# Side-chain swaps in a nanobody against an Escherichia coli DUF977 family protein

Target, the DUF977 family protein: MGAIYTEEQRERLQRHIVDLVRKNGRMTMPQLASTTYASHDSIRRYLKMLVSQGEVYVVSGKGVFLSEGVYREWLASSARKARVIRKTSTKNRVKPEHNRNRLI

Starting nanobody, numbered sequentially rather than by an antibody scheme: QVQLVESGGGLVQAGGSLRLSCTASGRTSDIYGIAWFRQAPGKERDRVSAIILEIDVTWYHDSVKGRFTISRDNAKNTVYLQMNSLKPEDTAVYYCAAADPSNLGEPDPYAYWGQGTQVTVSS

Computed backbone of the complex, before any changes:
Amino acid sequence: MGAIYTEEQRERLQRHIVDLVRKNGRMTMPQLASTTYASHDSIRRYLKMLVSQGEVYVVSGKGVFLSEGVYREWLASSARKARVIRKTSTKNRVKPEHNRNRLI
Amino acid sequence: QVQLVESGGGLVQAGGSLRLSCTASGRTSDIYGIAWFRQAPGKERDRVSAIILEIDVTWYHDSVKGRFTISRDNAKNTVYLQMNSLKPEDTAVYYCAAADPSNLGEPDPYAYWGQGTQVTVSS
Repeated sequence: MGAIYTEEQRERLQRHIVDLVRKNGRMTMPQLASTTYASHDSIRRYLKMLVSQGEVYVVSGKGVFLSEGVYREWLASSARKARVIRKTSTKNRVKPEHNRNRLI
Repeated sequence: QVQLVESGGGLVQAGGSLRLSCTASGRTSDIYGIAWFRQAPGKERDRVSAIILEIDVTWYHDSVKGRFTISRDNAKNTVYLQMNSLKPEDTAVYYCAAADPSNLGEPDPYAYWGQGTQVTVSS
């Protein structure tokens, strides 16, 4: 179910999306949909606008970041965590802690 | 932390109305949003409506859209659920729950729950 929003409400949602990405470092499409209650189609439209304005950086399959630089830092961090997980999984088969700021 | 107290439940005839209130106390500046859930006997707890407090964006489950309205009173730290055109199927314990901003990436962001208020709709 989608909501019909005024231009003012759409602007508030778009700014809110930027704030969520800023606070969390990375947001995925499912996370944005669940936290804003907006449809995937609406989120896609808002992200298009935000990208054109230079407010966010979107990587298909990886998520939404504030910038390419933030995305590259996230990539590097993910690679370090993957190497740590490989070391710990050879010692103990405990599921690694993949929290916020990881691939979904 | 945050405490939530529901009120306004009761017995009403089908077609009638009730207004539920959820009053928050404690660290209320740390609440991202408030949702209403309901649970009928033998059923799973389902989210009925929700509001993002900072921007007043609302959400409604399809089964209540057009009949229920979520709103808030900032001065009273209170969120309301106005329930109109009530049906026997709306009979349940209604809970308010608060989403913690630190939990927004988790499957269940709702960290604080009220005790629940019974709503019974007679046919």

All structures and binding effects described here were predicted by computation, not measured.

## Design 1: L104Y

With the starting nanobody as the reference, L104Y in CDR3 sharply decreased predicted affinity. Leu104 had packed against the target's Thr35, whereas the tyrosine design could not be placed on the target with confidence. A rigid aromatic ring may have been a poor fit for the space that leucine occupied.

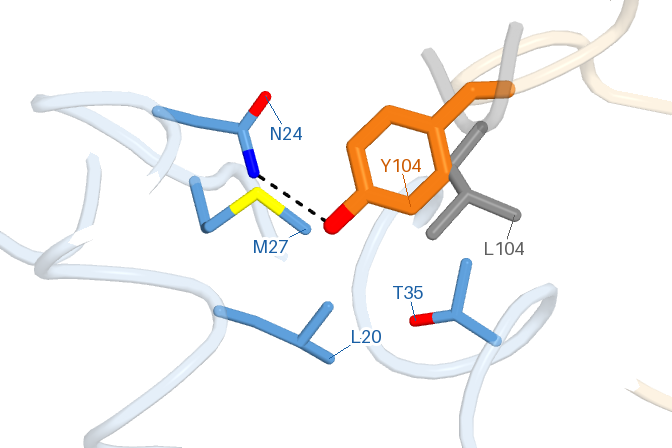
L104Y near the target's Leu20, Asn24, Met27 and Thr35, with the old side chain gray, the new one orange and target residues blue. Only one of the repeated predictions is pictured each time, with dashes for its possible hydrogen bonds; the discussion ignores those that don't recur across predictions.

## Design 2: I51E

The CDR2 swap I51E was predicted to be harmful. Ile51 had only grazed the target's Tyr37, and the glutamate design had no reliable bound structure. So slight a contact explained little. This position usually faces a nanobody's core, where a charge could have disturbed the loop's support.

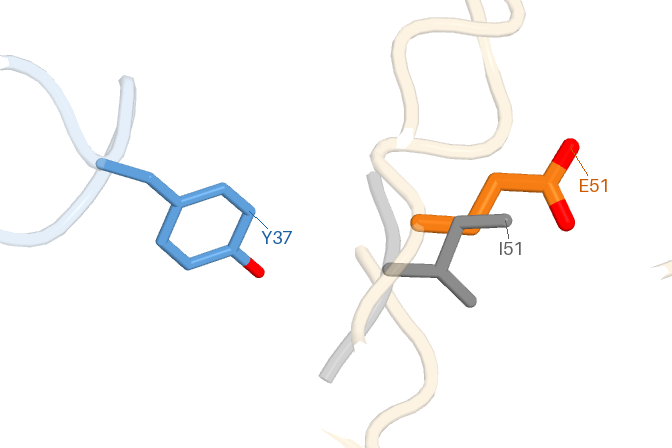
I51E beside the target's Tyr37.

## Design 3: V57A

V57A, also in CDR2, scored below the reference. Val57 had rested against the target's Tyr5 and Leu13, and with alanine the binding arrangement became uncertain. A lone methyl group was probably too short to cover this hydrophobic patch.

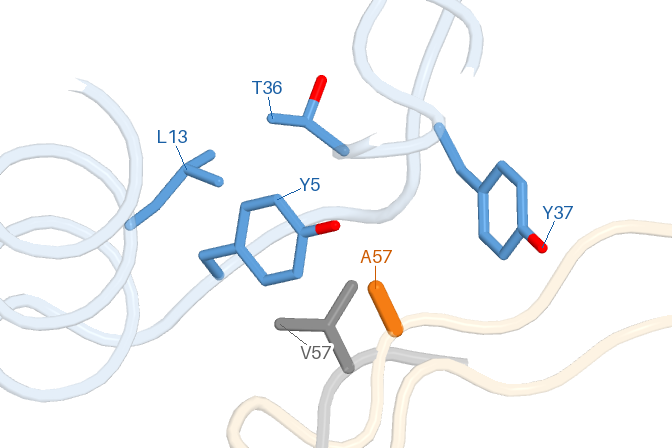
V57A with the target's Tyr5, Leu13, Thr36 and Tyr37.

## Design 4: I55H

Predicted affinity fell steeply with I55H in CDR2. Ile55 had lain against Arg12, Leu13 and His16 along a target helix, while histidine yielded no dependable model of the complex. A flat, polar ring was plausibly a poor substitute for a branched hydrocarbon on that surface.

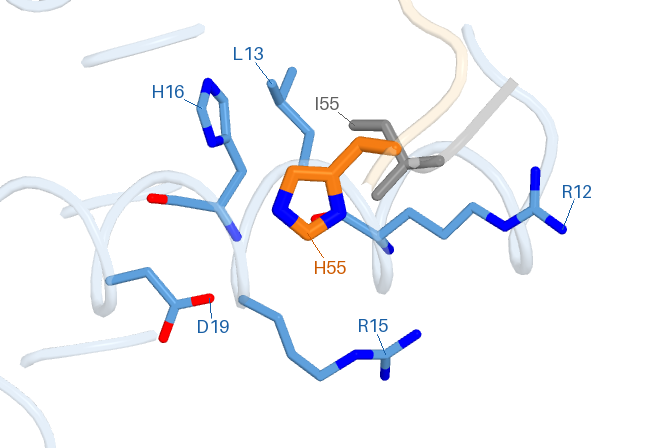
I55H among the target's Arg12, Leu13, Arg15, His16 and Asp19.

## Design 5: I55L

I55L was expected to reduce affinity, though less than histidine had. The isoleucine's packing on the target's Arg12, Leu13 and His16 again gave way to an uncertain placement. Leucine has the same size and hydrophobic character but branches one carbon farther from the backbone, so shape appeared to matter here.

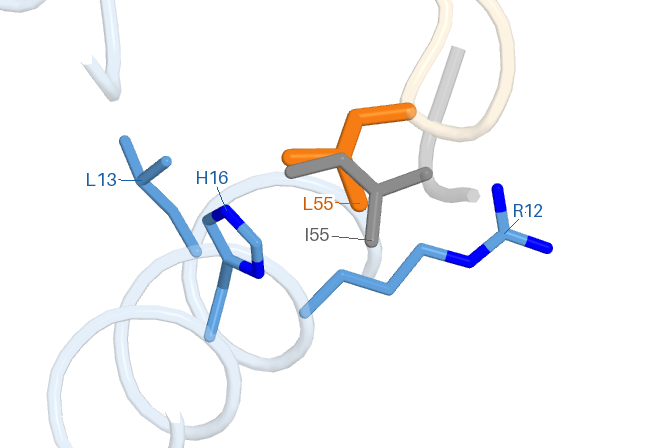
I55L with the target's Arg12, Leu13 and His16.

## Design 6: Y32A

In CDR1, Y32A scored far below the reference. Tyr32 had packed on the target's His16 and hydrogen-bonded both to that residue and to the backbone of Thr35. Alanine has neither ring nor hydroxyl, and no trustworthy complex emerged. The tyrosine seemed to be an anchor spanning separate stretches of the target.

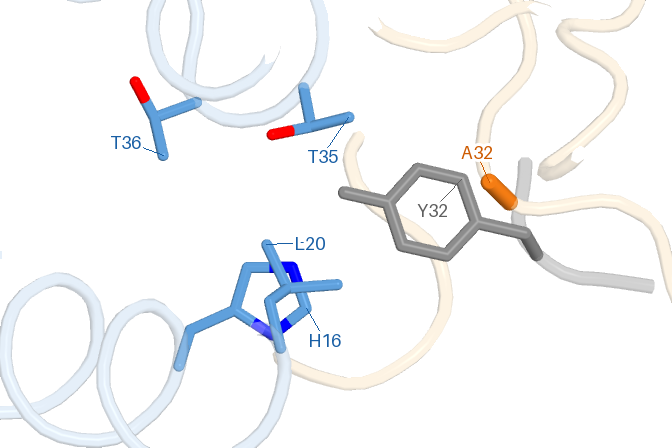
Y32A near the target's His16, Leu20, Thr35 and Thr36.

## Design 7: L104I

The CDR3 swap L104I decreased predicted affinity. Where leucine had packed on the target's Thr35, isoleucine left the nanobody's position in doubt. Since both an aromatic ring and an isomer had fared worse, the site probably favored leucine's particular shape.

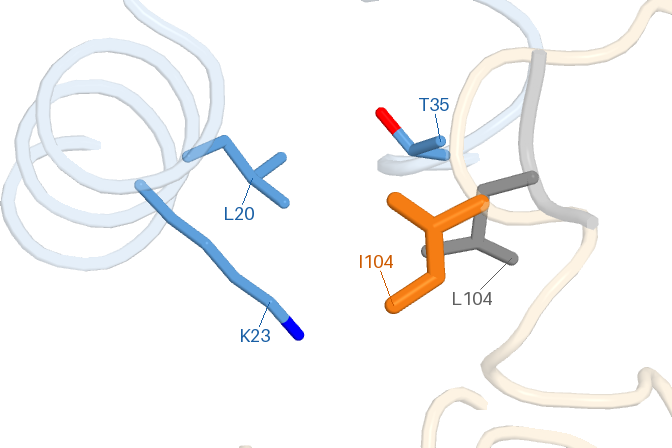
L104I near the target's Leu20, Lys23 and Thr35.

## Design 8: G105L

G105L in CDR3 increased predicted affinity, and this design became the reference. Gly105 had scarcely reached the target's Gln31, but leucine packed against Asn24, Met27 and Gln31. Methionine is a natural hydrophobic partner, and even amide side chains offer carbon atoms to pack on. The added surface apparently outweighed the loss of the neighboring contact between the binder's Leu104 and the target's Thr35.

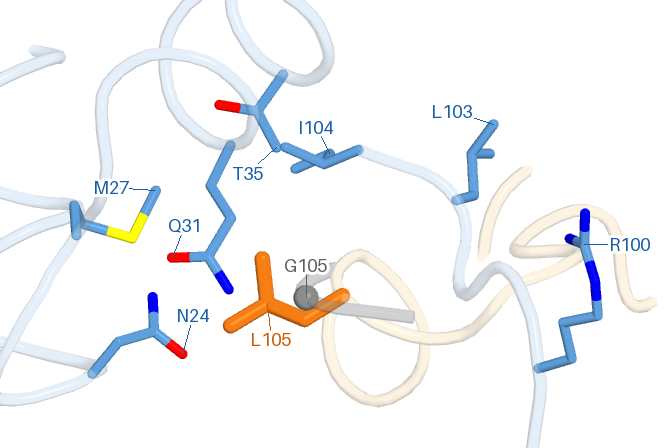
G105L with nearby target residues, including Asn24, Met27, Gln31 and Thr35.

## Design 9: G33S

Added to G105L, the CDR1 swap G33S was predicted to be helpful, and the new reference carried both. Gly33 had made no lasting contact, whereas serine packed on the target's Tyr37 and hydrogen-bonded to it. Its small side chain could offer a hydroxyl while demanding little room.

Elsewhere in the binder, Arg47 gained packing on the target's Tyr37, Tyr110 gained a hydrogen bond to the same residue, and the Ile55 backbone gained one to the target's Arg12. The binder's Glu54 also no longer lay close to the like-charged target residue Asp19. The benefit may therefore have included a wider settling of the interface.

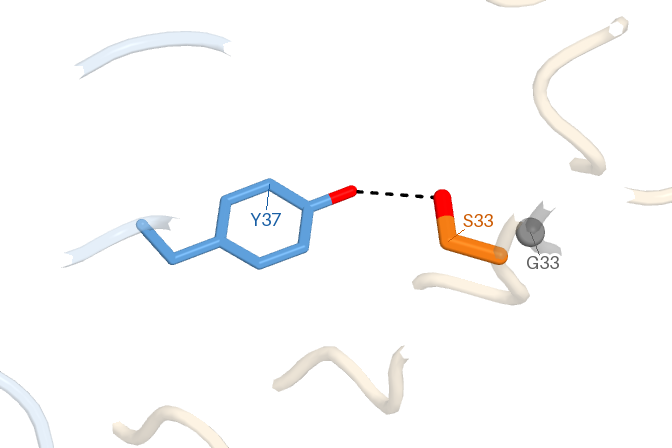
G33S beside the target's Tyr37.

## Design 10: Y32R

Y32R was expected to reduce affinity greatly. In the reference, Tyr32 packed on the target's His16 and Thr35 and hydrogen-bonded to His16 and the Thr35 backbone. Arginine held none of these contacts steadily, perhaps because its flexible, charged chain could not stand in for a rigid ring. New packing between the binder's Ile52 and the target's His16 did not compensate.

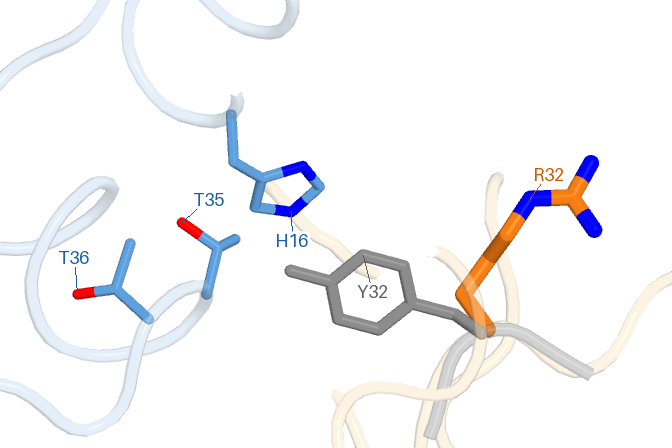
Y32R with the target's His16, Thr35 and Thr36.

## Design 11: Y32H

Y32H scored below the reference, by less than the arginine design had. Histidine preserved the hydrogen bonds to the target's His16 and Thr35 backbone, along with packing on Thr35. It lost the packing on His16, which the binder's Ile52 now touched. A smaller polar ring thus seemed to do only part of tyrosine's job.

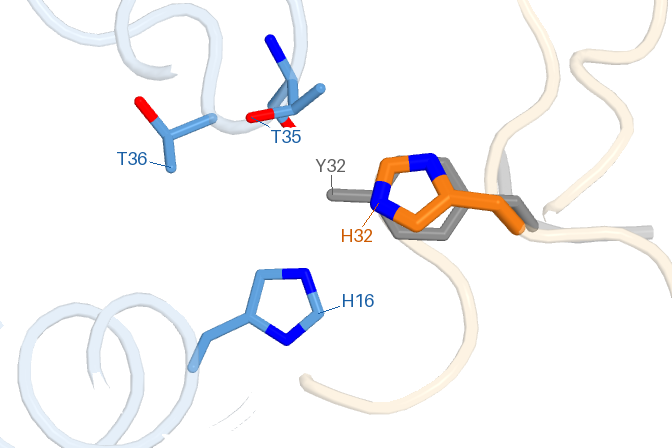
Y32H with the target's His16, Thr35 and Thr36.

## Design 12: W59M

Predicted affinity decreased with W59M in CDR2. Both tryptophan and methionine packed on the target's Tyr37, so contact partners alone did not explain the difference. A broad, rigid indole may have covered the tyrosine better than a thin, flexible chain did.

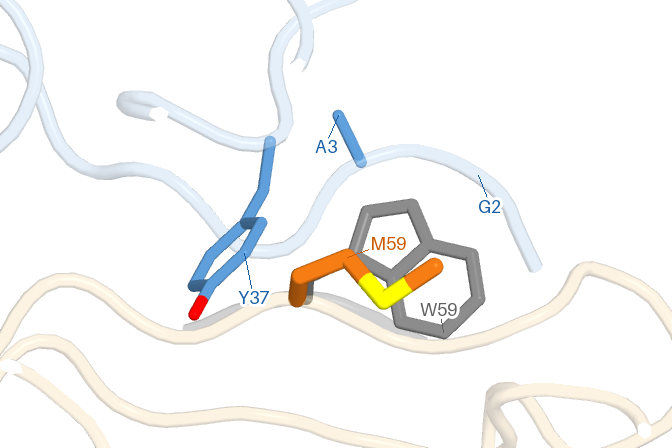
W59M near the target's Gly2, Ala3 and Tyr37.

## Design 13: I55V

I55V was predicted to be harmful. Valine kept the backbone hydrogen bond to the target's Arg12 and the packing on His16, but no longer reached Leu13. The binder's Ser33 also lost its packing on the target's Tyr37. Valine branches like isoleucine but is one carbon shorter, so together with the earlier swaps this suggested that length and branching both counted.

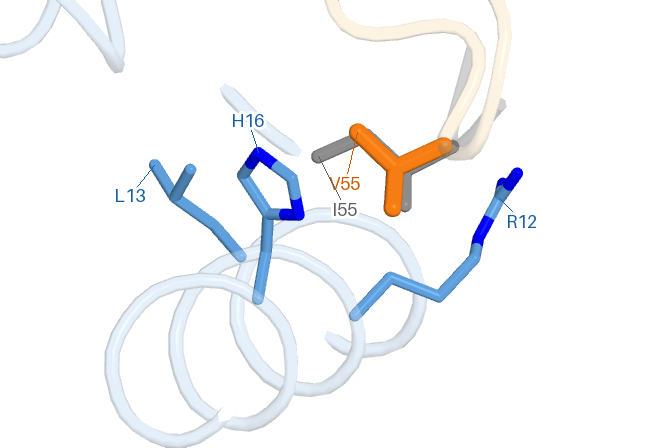
I55V with the target's Arg12, Leu13 and His16.

## Design 14: Y32Q

With Y32Q, predicted affinity dropped markedly. Glutamine retained the hydrogen bond to the target's Thr35 backbone but lost the bond to His16 and the packing on both residues. A polar group without a ring appeared insufficient.

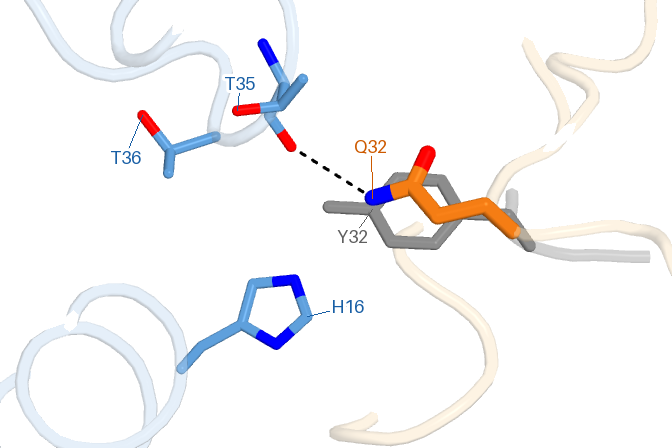
Y32Q with the target's His16, Thr35 and Thr36.

## Design 15: Y32V

The Y32V design scored far below the reference. Valine maintained none of tyrosine's contacts with the target's His16 and Thr35, although the binder's Ile52 again gained packing on His16. A short hydrocarbon presumably lacked the reach, and it had no side-chain group for hydrogen bonding.

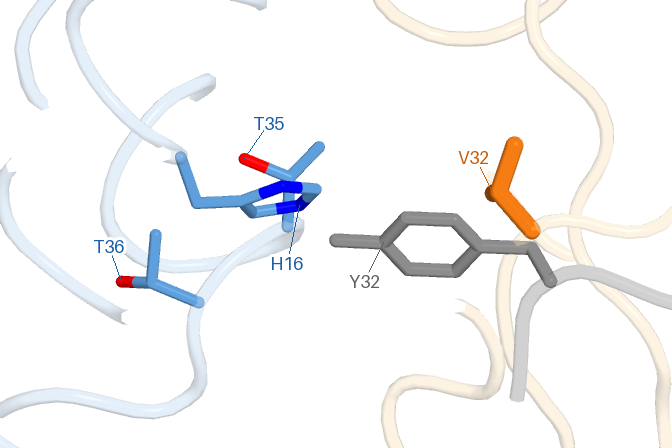
Y32V with the target's His16, Thr35 and Thr36.

## Design 16: L105I

L105I was expected to reduce affinity. Of the leucine's target partners, Asn24, Met27 and Gln31, isoleucine kept only Gln31. Branching nearer the backbone probably left less bulk at the far end of the side chain, where it could have met the others.

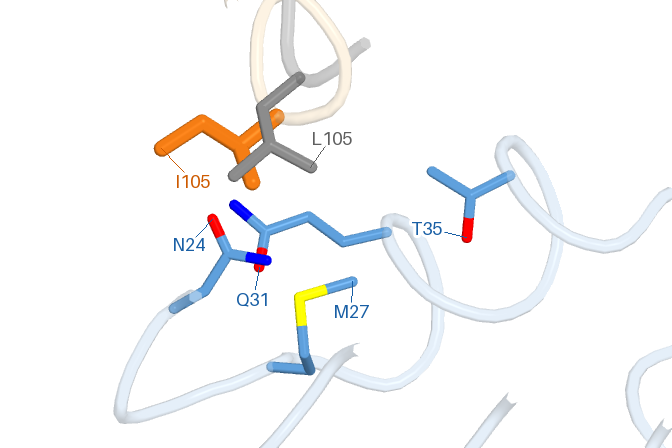
L105I near the target's Asn24, Met27, Gln31 and Thr35.

## Design 17: S33Y

S33Y caused a large decrease in predicted affinity. Serine had packed on and hydrogen-bonded to the target's Tyr37, while the tyrosine design had no well-defined binding mode. Both side chains carry a hydroxyl, so the likely problem was size: a site that accepted glycine and favored serine may have had no room for a ring.

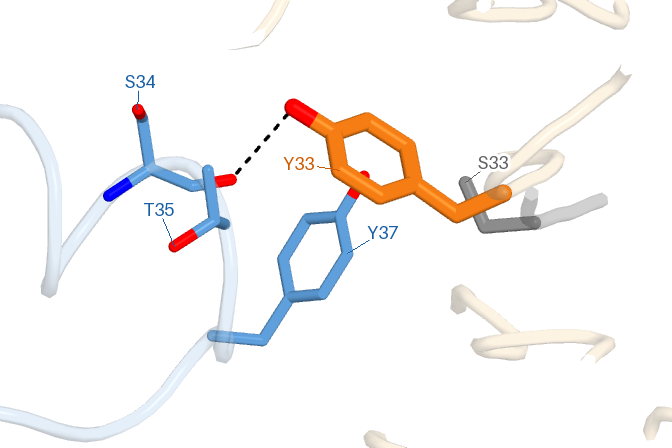
S33Y near the target's Ser34, Thr35 and Tyr37.

## Design 18: Y32W

Y32W was predicted to be very harmful. Tryptophan still packed on the target's His16 but lost the hydrogen bond to it and all contact with Thr35. The target's Tyr37 also lost its packing with the binder's Ser33 and its hydrogen bond with the binder's Tyr110. Aromatic character alone seemed insufficient, and the larger ring may have shifted neighboring contacts.

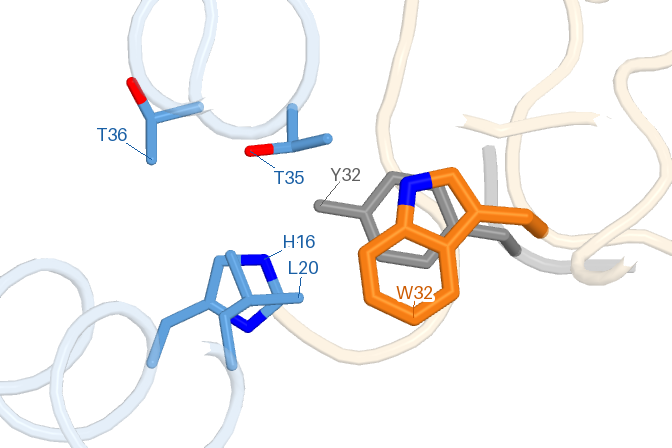
Y32W near the target's His16, Leu20, Thr35 and Thr36.

## Design 19: T58A

T58A in CDR2 was expected to enhance affinity and was kept in the new reference. Threonine and alanine alike only brushed the target's Tyr5, so direct contact did not account for the gain. The adjacent binder residue Val57 gained packing on the target's Gln9, hinting that the smaller side chain let this segment sit differently.

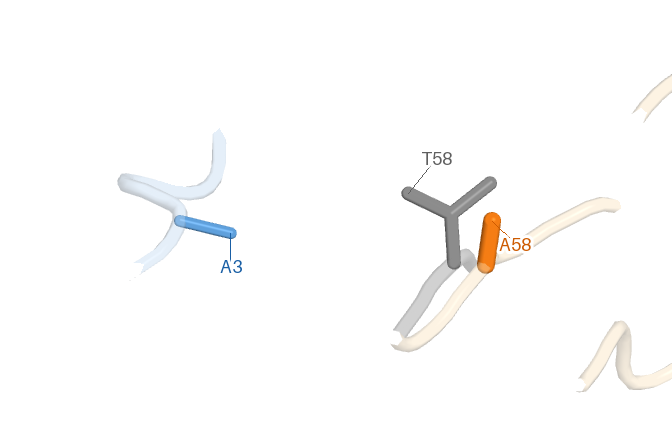
T58A near the target's Ala3.

## The resulting nanobody

The best design combined G33S, T58A and G105L. It scored far above the starting nanobody in predicted affinity, and its interface was modelled with confidence.

Its sequence: QVQLVESGGGLVQAGGSLRLSCTASGRTSDIYSIAWFRQAPGKERDRVSAIILEIDVAWYHDSVKGRFTISRDNAKNTVYLQMNSLKPEDTAVYYCAAADPSNLLEPDPYAYWGQGTQVTVSS

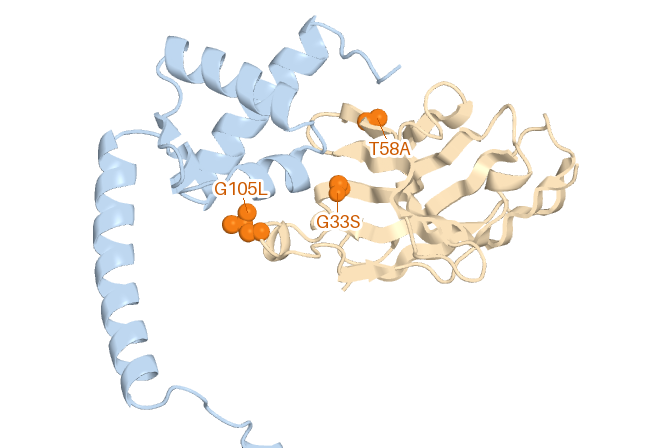
The whole final complex, with the target pale blue, the binder pale orange and the side chains that differ from the start as orange spheres.

## What the target wants from a binder

The predictions favored tyrosine at binder position 32, where it combined packing and hydrogen bonding across the target's His16 and Thr35. Histidine was the least costly substitute, and every other replacement tried was far worse.

Around the target's Tyr37, they favored a small hydroxyl-bearing residue at binder position 33 and tryptophan at 59. The binder's Arg47, Ala50, Ile52 and Tyr110 completed this cluster, although none was varied.

Hydrophobic contacts appeared to depend on exact shape. The preferred binder residues were Ile55 against the target's Arg12, Leu13 and His16, and Val57 against Tyr5, Gln9, Arg12 and Leu13. In CDR3, leucine was favored both at 104, which met the target's Thr35 again in the best design, and at 105, against Asn24, Met27 and Gln31. Alanine was preferred to threonine at binder position 58, probably for an indirect reason.

The predictions argued against bulky rings at binder positions 33 and 104, a polar ring at 55, a negative charge at 51, shorter side chains at 55 and 57, and exchanges between leucine and isoleucine at 55, 104 and 105. The binder's Glu54 lay near the target's Asp19 once more in the best design, a possible repulsion that no swap tested directly.